# Mutations in a minibinder against a Campylobacterales tetratricopeptide repeat protein

The target was a tetratricopeptide repeat protein from Campylobacterales, possibly a single domain of it.

Target sequence: MGCYNLGVSYENGQGVGQNYQKAAQLYQKACDSGNARGCSNLGVLYENGQGVKQDYQKAAQLYQKACDSGNAEGCYNLGVSYENGQSFSTAKQYYGKACDLGLQLGCDDYKKLNKKGY

Starting minibinder: QKKRRRLRRKKRRRRLKREIKRLMEKLERAIERYPEGGEDGEEEYEELKLQYHRIERKYRRSLR

Computed backbone of the complex, before any changes:
């Protein structure tokens, strides 16, 4: 709760100077404490190389952890990771999980892959 | 023709840049409300952030 919100503040420079390294540290603490959004947002920092060295594998691991905790954004981002790795049937399954969790982007991308025969 | 493909890619990149700008403006407003918005403010911020990230991914792919 506190670590996640402070991470958002550092990522965006809200009330503090923007600092991606601090945001990553706080998101890691939030993720370790069971905050799925902390995991997913840390994954985005790793995907983009913001405050940490870019690492797509680490990002996918963090998205998986968020998805396993019921975070729709984590499931969606994991689907994107699998799609970029050309694992389209697996990507469709994770988009479907995001859809079932209420994220329309997941529903849309599930349908797109389903129409392509995956 | 090659010329038509280049024009389509250029138009697509311009559209994606405009979408990024619009989403960044919405995200900036959502960030300002985030601490006071509670669960609803958090949901708004996270939804906009995901949409922004999705369009940014598309833009990166268009640069190929």
């Amino acid at each position: 709760m506190g670590c996640y919100n402070l991470g958002v503040s550092y990522e965006n420079g809200q009330g503090v100077g923007q600092n991606y390294q601090k945001a990553a540290q706080l998101y890691q603490k939030a993720c370790d404490s069971g905050n799925a959004r902390g995991c997913s947002n840390l994954g985005v920092l790793y995907e983009n190389g913001q405050g940490v060295k870019q690492d797509y594998q680490k990002a996918a691991q963090l998205y998986q952890k968020a998805c396993d905790s019921g975070n729709a954004e984590g499931c969606y981002n994991l689907g994107v990771s699998y799609e970029n790795g050309q694992s389209f049937s697996t990507a469709k399954q994770y988009y479907g999980k995001a859809c079932d969790l209420g994220l329309q982007l997941g529903c849309d991308d599930y349908k797109k892959l389903n129409k392509k025969g995956y | 023709q090659k010329k038509r493909r280049r024009l389509r890619r250029k138009k697509r990149r311009r559209r994606l840049k405009r979408e990024i700008k619009r989403l960044m403006e919405k995200l900036e407003r959502a960030i300002e409300r985030y601490p006071e918005g509670g669960e609803d403010g958090e949901e708004e911020y996270e939804e906009l952030k995901l949409q922004y990230h999705r369009i940014e991914r598309k833009y990166r792919r268009s640069l190929r």

All structures and binding effects here were predicted by computation, and none was measured.

## I31->Y

For I31->Y, predicted binding was worse than for the baseline, the best design so far and at this point the starting one. In the binder's first helix, I31 lay against target N12 and Q14 and hydrogen-bonded to Q14 through the backbone. Tyrosine reached target V8 as well and formed hydrogen bonds with Q14, so lost contacts did not explain the decline. The ring may have been too bulky.

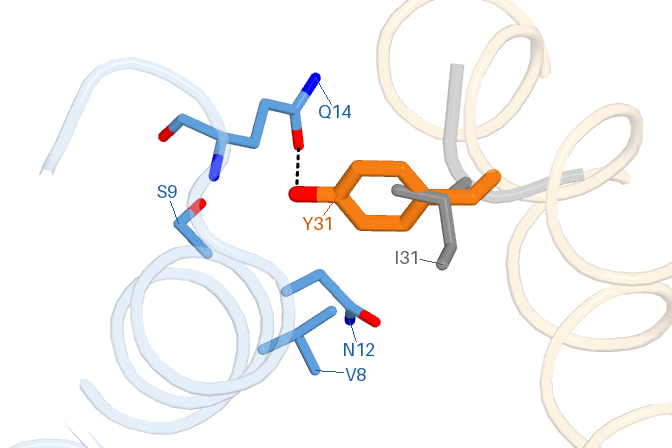
I31->Y beside target V8, S9, N12 and Q14, with the old side chain gray, the new one orange and target residues blue. The close-ups each come from a single predicted structure, whose polar contacts are dashed; some don't hold up in repeat predictions, and the text doesn't count them.

## Q51->L

With Q51->L, the binder was predicted to hold the target about as firmly. Q51, in the second helix, only grazed target L105, whereas leucine rested against it. This hydrophobic pairing brought no evident benefit and was not retained.

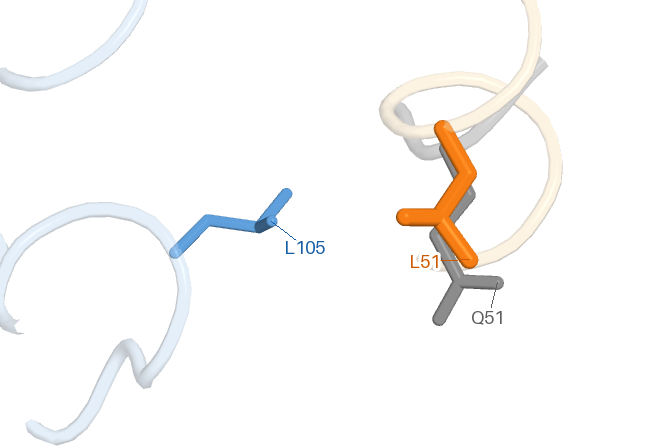
Q51->L beside target L105.

## R54->Y

R54->Y was predicted to bind less well than the baseline. In the second helix, R54 formed a salt bridge with target D109, hydrogen-bonded to Y76 and lay against L105. Tyrosine touched Y76 and L105 but made neither polar bond. Elsewhere, binder R61 gained a hydrogen bond to target N84, while binder E46 lost one to N41. Removing the positive charge beside D109 plausibly contributed to the decline.

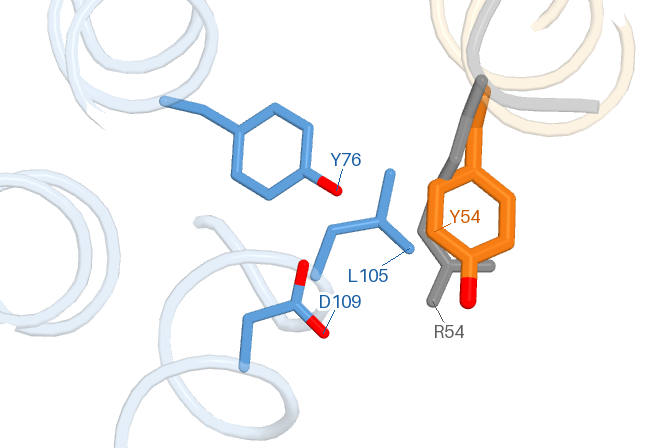
R54->Y among target Y76, L105 and D109.

## E32->Q

In the case of E32->Q, predicted binding stayed roughly where it was. E32, in the first helix, had no stable contact with the target, and glutamine merely brushed target Q14. Binder R60 lost its bonds to target E47 and N48, which suggested that they were dispensable. The baseline was kept.

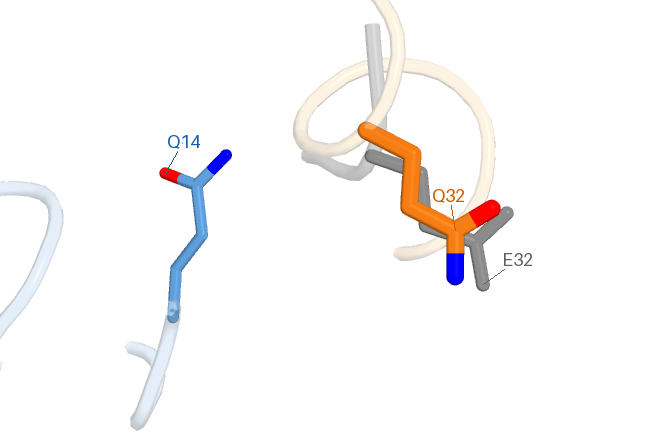
E32->Q near target Q14.

## P35->L

With P35->L, the binder was expected to hold the target far less firmly, and no reliable complex could be modelled. P35, in the first helix, made only slight contact with target Q14, which could hardly explain so large an effect. The branched leucine may have fitted poorly or altered the local backbone.

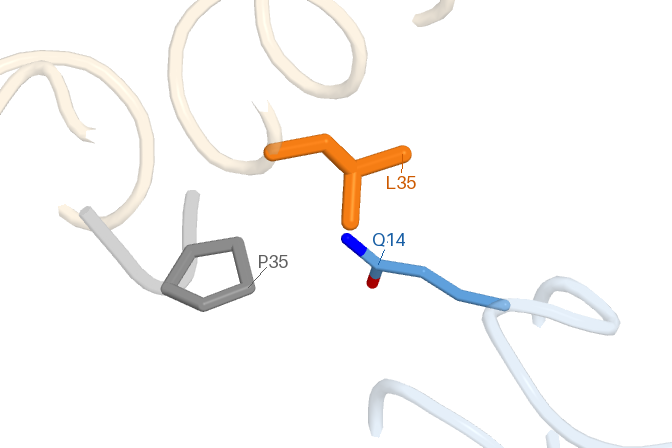
P35->L near target Q14, with the variant superimposed on the baseline pose.

## K49->E

K49->E was predicted to bind far worse than the baseline and had no dependable binding mode. From the second helix, K49 formed a salt bridge with target E11. Reversing the charge would put two carboxylates together, probably replacing attraction with repulsion.

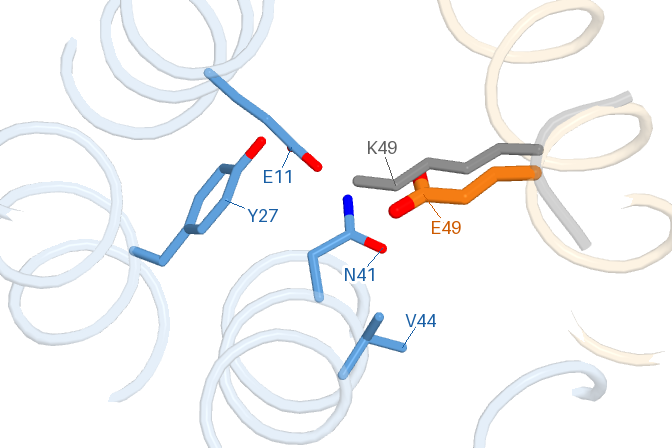
K49->E overlaid on the baseline pose, among target E11, Y27, N41 and V44.

## E43->D, R54->Q and R57->P

For E43->D, R54->Q and R57->P together, predicted binding fell sharply, leaving the binder's placement uncertain. These second-helix residues had formed salt bridges with target R37, D109 and E47, respectively, and R57 also contacted target N77 and V80. Aspartate shortened the first side chain, the other mutations removed positive charges, and proline risked breaking the helix. Their effects could not be separated.

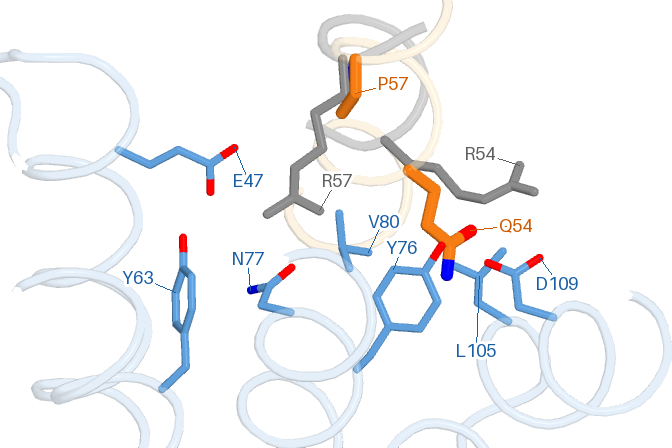
R54->Q and R57->P overlaid on the baseline pose, with target E47, Y76, N77, V80 and D109 among the residues shown.

## P35->A

With P35->A, the modelled binder held the target about as firmly. Alanine gave up the faint contact with target Q14 and made no steady replacement. Proline was therefore apparently unnecessary, and the leucine result probably reflected that particular side chain. Alanine was not carried forward.

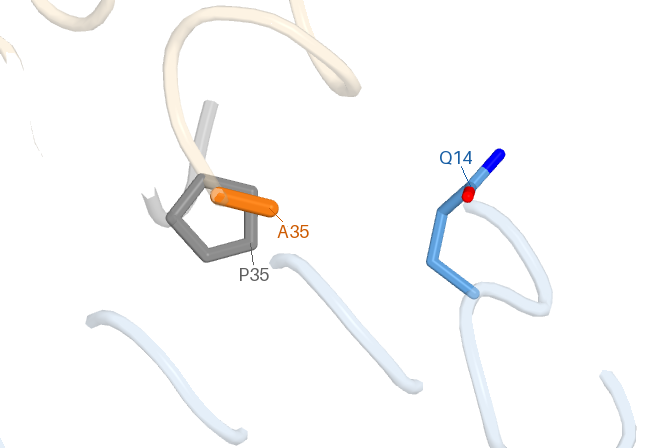
P35->A near target Q14.

## I31->F

I31->F was predicted to bind worse than the baseline. Phenylalanine touched target V8, N12 and Q14, but the backbone hydrogen bond to Q14 disappeared, as did the salt bridge from binder E43 to target R37. Both aromatic replacements had now fared worse despite reaching V8, suggesting that the smaller isoleucine fitted better.

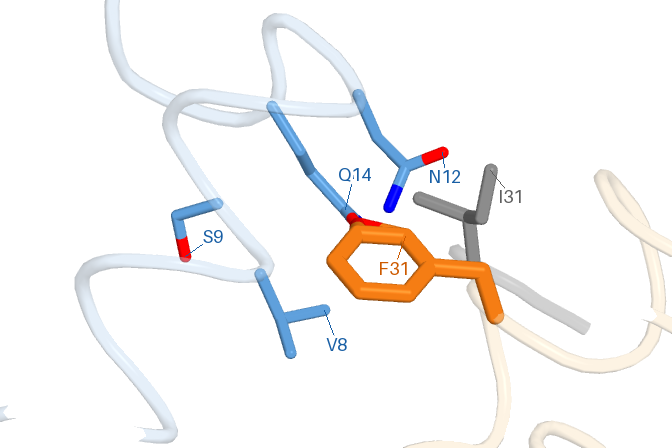
I31->F beside target V8, S9, N12 and Q14.

## I31->Q, E43->Y and R54->G

When I31->Q, E43->Y and R54->G were combined, predicted binding became much worse, and no credible complex emerged. The variant put a polar residue where isoleucine had met target N12 and Q14, and removed the charges facing target R37 and D109. Glycine could also have destabilized the second helix. No single mutation could be held responsible.

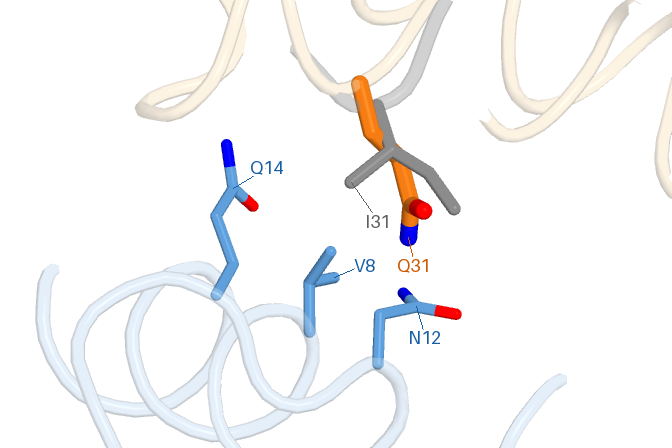
I31->Q overlaid on the baseline pose, beside target V8, N12 and Q14.

## E42->T, K49->D and R57->Q

With E42->T, K49->D and R57->Q, the binder was predicted to hold the target far less firmly and could not be placed reliably. The original second-helix residues had formed salt bridges with target R37, E11 and E47, respectively. Aspartate repeated the charge reversal of K49->E and might have sufficed, although the other mutations could have contributed.

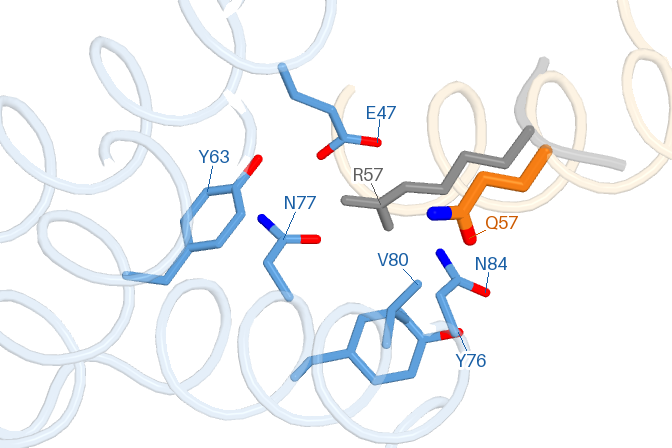
R57->Q overlaid on the baseline pose, with target E47, N77 and V80 among the residues shown.

## Y34->F

Y34->F was predicted to bind better than the baseline. In the first helix, Y34 lay against target N5 and hydrogen-bonded to it. Phenylalanine lost that bond but contacted target Y4 and V8 as well as N5. Without its hydroxyl, the ring apparently settled onto a broader, partly hydrophobic patch. The gain came despite loss of the salt bridge from binder E43 to target R37, and this variant became the baseline.

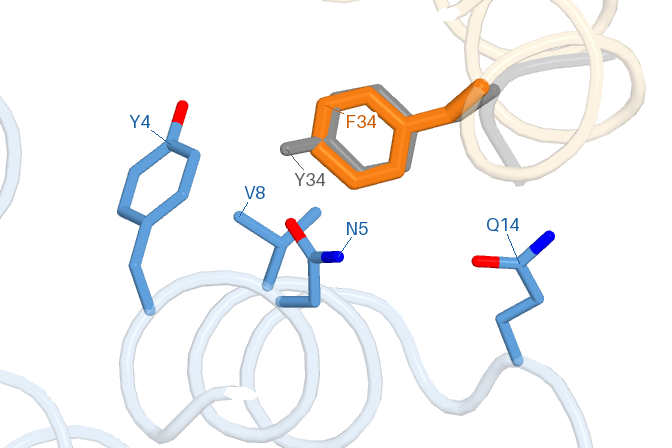
Y34->F among target Y4, N5, V8 and Q14.

## I31->Y, E46->T and R54->K

For I31->Y, E46->T and R54->K together, predicted binding was much worse. Y31 contacted target V8, S9 and Q14, hydrogen-bonding to S9, but left N12. In the second helix, T46 touched target R37 and E73 but lacked the glutamate's hydrogen bonds to Y4 and N41. K54 kept the salt bridge to target D109 while losing Y76 and L105. I31->Y had already been unfavorable alone, and the shorter reach of threonine may have added to the cost.

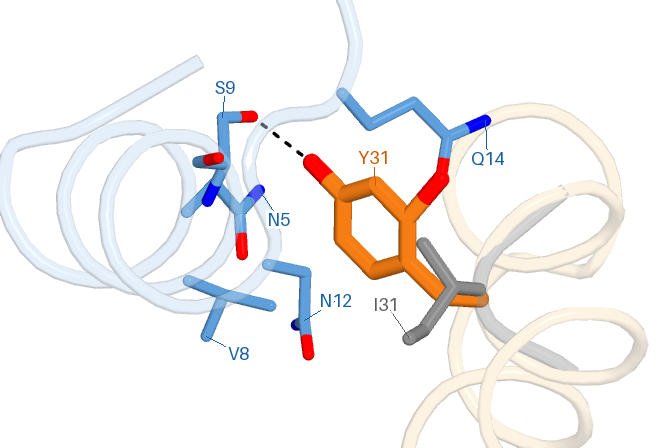
I31->Y beside target N5, V8, S9, N12 and Q14.

## K49->Y

With K49->Y, the binder was expected to hold the target far less firmly, and its position was unresolved. Tyrosine could not replace the lysine's salt bridge to target E11. Since it carried no negative charge, repulsion could not account for every loss at this position. The missing positive charge or the ring's bulk probably mattered.

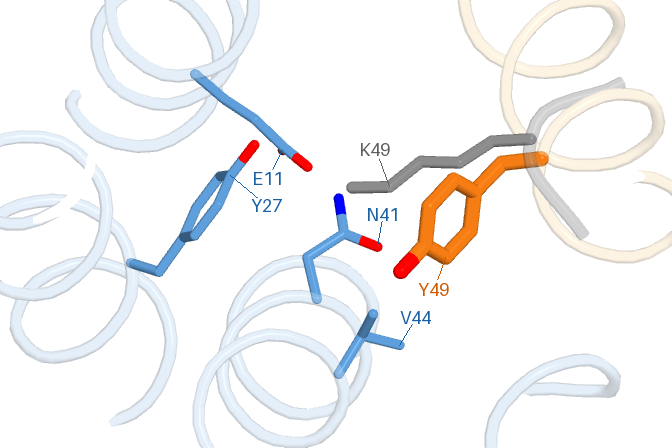
K49->Y overlaid on the baseline pose, among target E11, Y27, N41 and V44.

## E43->Q, Y45->F and L50->N

The combination of E43->Q, Y45->F and L50->N was predicted to bind far worse than the baseline and yielded no trustworthy complex. In this baseline's second helix, E43 only skimmed target R37, while Y45 lay against target V8 and hydrogen-bonded to N12. L50 nestled among target E73, Y76, L103 and L105. Losing the tyrosine hydroxyl and placing asparagine in that largely hydrophobic patch were both plausible causes, but neither was isolated.

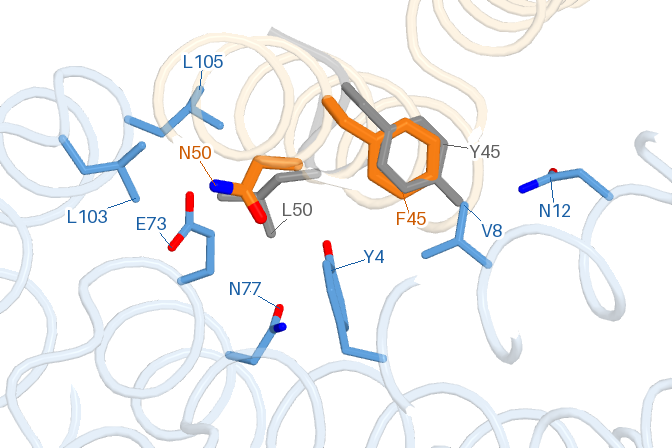
L50->N and Y45->F overlaid on the baseline pose, with target V8, N12, E73, L103 and L105 among the residues shown.

## P35->Q, R54->K and R57->M

When P35->Q, R54->K and R57->M were combined, predicted binding improved, and the variant became the baseline. Where proline had no stable contact, Q35 hydrogen-bonded to target S9 and lay against Q14, using a polar group that leucine and alanine lacked. K54 left target Y76 and L105, touched V80 and formed salt bridges with both E83 and D109. M57 traded the arginine's bonds to target E47 and N77 for close contact with E47, V80 and N84.

Binder E43 also regained its salt bridge with target R37, although both it and binder E46 lay near the like charge of target E73. The gain could not be assigned to one mutation, and R54->K had also appeared in a much poorer variant.

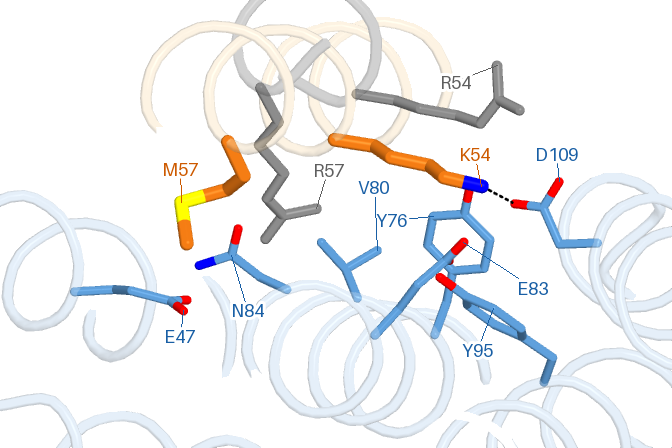
R57->M and R54->K, with target E47, V80, E83, N84 and D109 among the residues shown.

## H53->F

With H53->F, the binder was predicted to hold the target far less firmly, and no convincing arrangement was found. H53, in the second helix, rested against target V44 and E47 and hydrogen-bonded to E47 and Y63. Phenylalanine was larger and had no ring nitrogens to make those bonds, so the site probably required more than aromatic character.

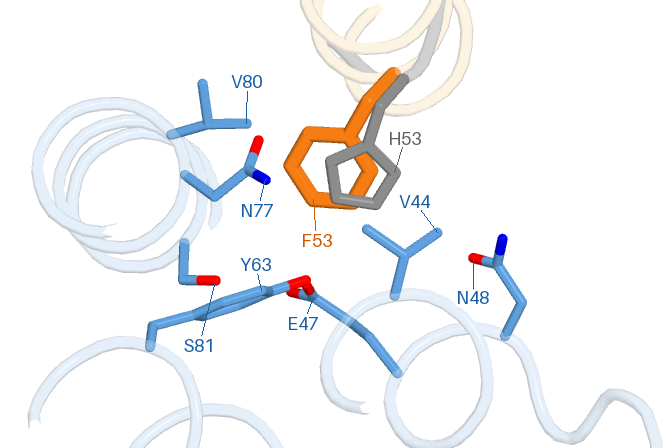
H53->F overlaid on the baseline pose, with target V44, E47 and Y63 among the residues shown.

## E46->K

E46->K was predicted to bind far worse than the baseline and gave no reliable model of the complex. E46 had hydrogen-bonded to target Y4 and N41 and lain against R37. Lysine might have complemented nearby target E73, but it could not accept hydrogen bonds and would bring a positive charge beside R37. Those costs presumably dominated.

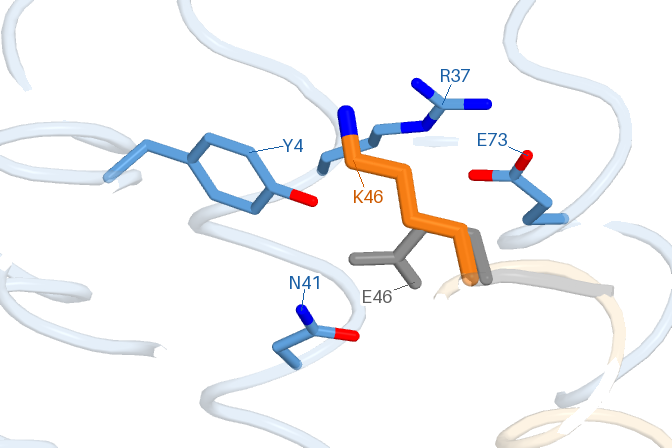
E46->K overlaid on the baseline pose, among target Y4, R37, N41 and E73.

## K49->Y with Q35, K54 and M57

For K49->Y in the updated baseline, predicted binding again dropped steeply, with no well-defined complex. Here K49 touched target N41 in addition to pairing with E11. The newer contacts elsewhere evidently could not compensate for replacing it.

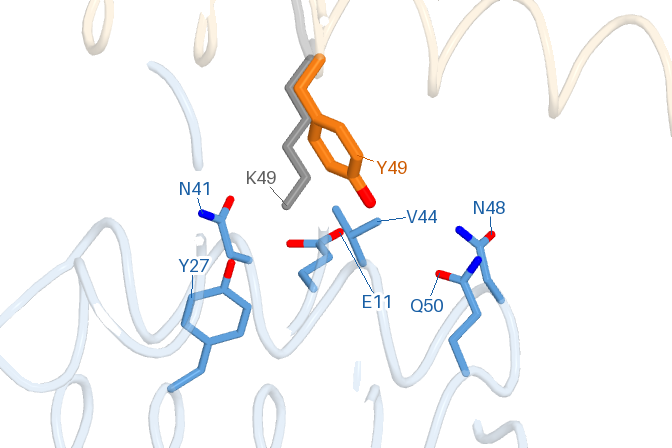
K49->Y overlaid on the baseline pose, with target E11, Y27, N41 and V44 among the residues shown.

## The resulting design and the target's preferences

The best design carried Y34->F, P35->Q, R54->K and R57->M. It was predicted to bind far better than the starting design, and its interface was modelled with confidence.

Final sequence: QKKRRRLRRKKRRRRLKREIKRLMEKLERAIERFQEGGEDGEEEYEELKLQYHKIEMKYRRSLR

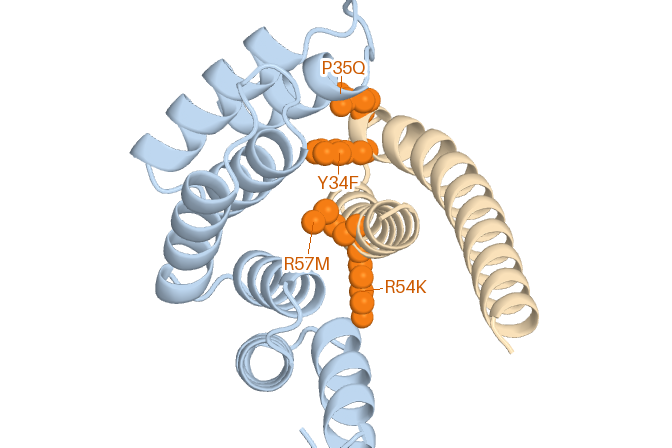
The final complex, with the target pale blue, the binder pale orange and side chains that differ from the start as orange spheres.

In the binder's second helix, the predictions favored lysine at 49 opposite target E11, a hydrogen-bond acceptor such as glutamate at 46 for target Y4 and N41, and histidine at 53 for target E47 and Y63. They also favored a positive charge at 54 near target D109. On evidence from combined mutations only, they supported methionine at 57 against target V80, leucine at 50 against target L103 and L105, and tyrosine at 45 beside target N12. The final model also paired binder E42 and E43 with target R37.

In the first helix, the predictions favored isoleucine at 31 and phenylalanine at 34, the latter covering target Y4, N5 and V8. Glutamine at 35, reaching target S9, was favored as part of a combination. The predictions argued against charge reversal at 46 or 49, aromatic replacements at 31, 49, 53 or 54, and leucine at 35.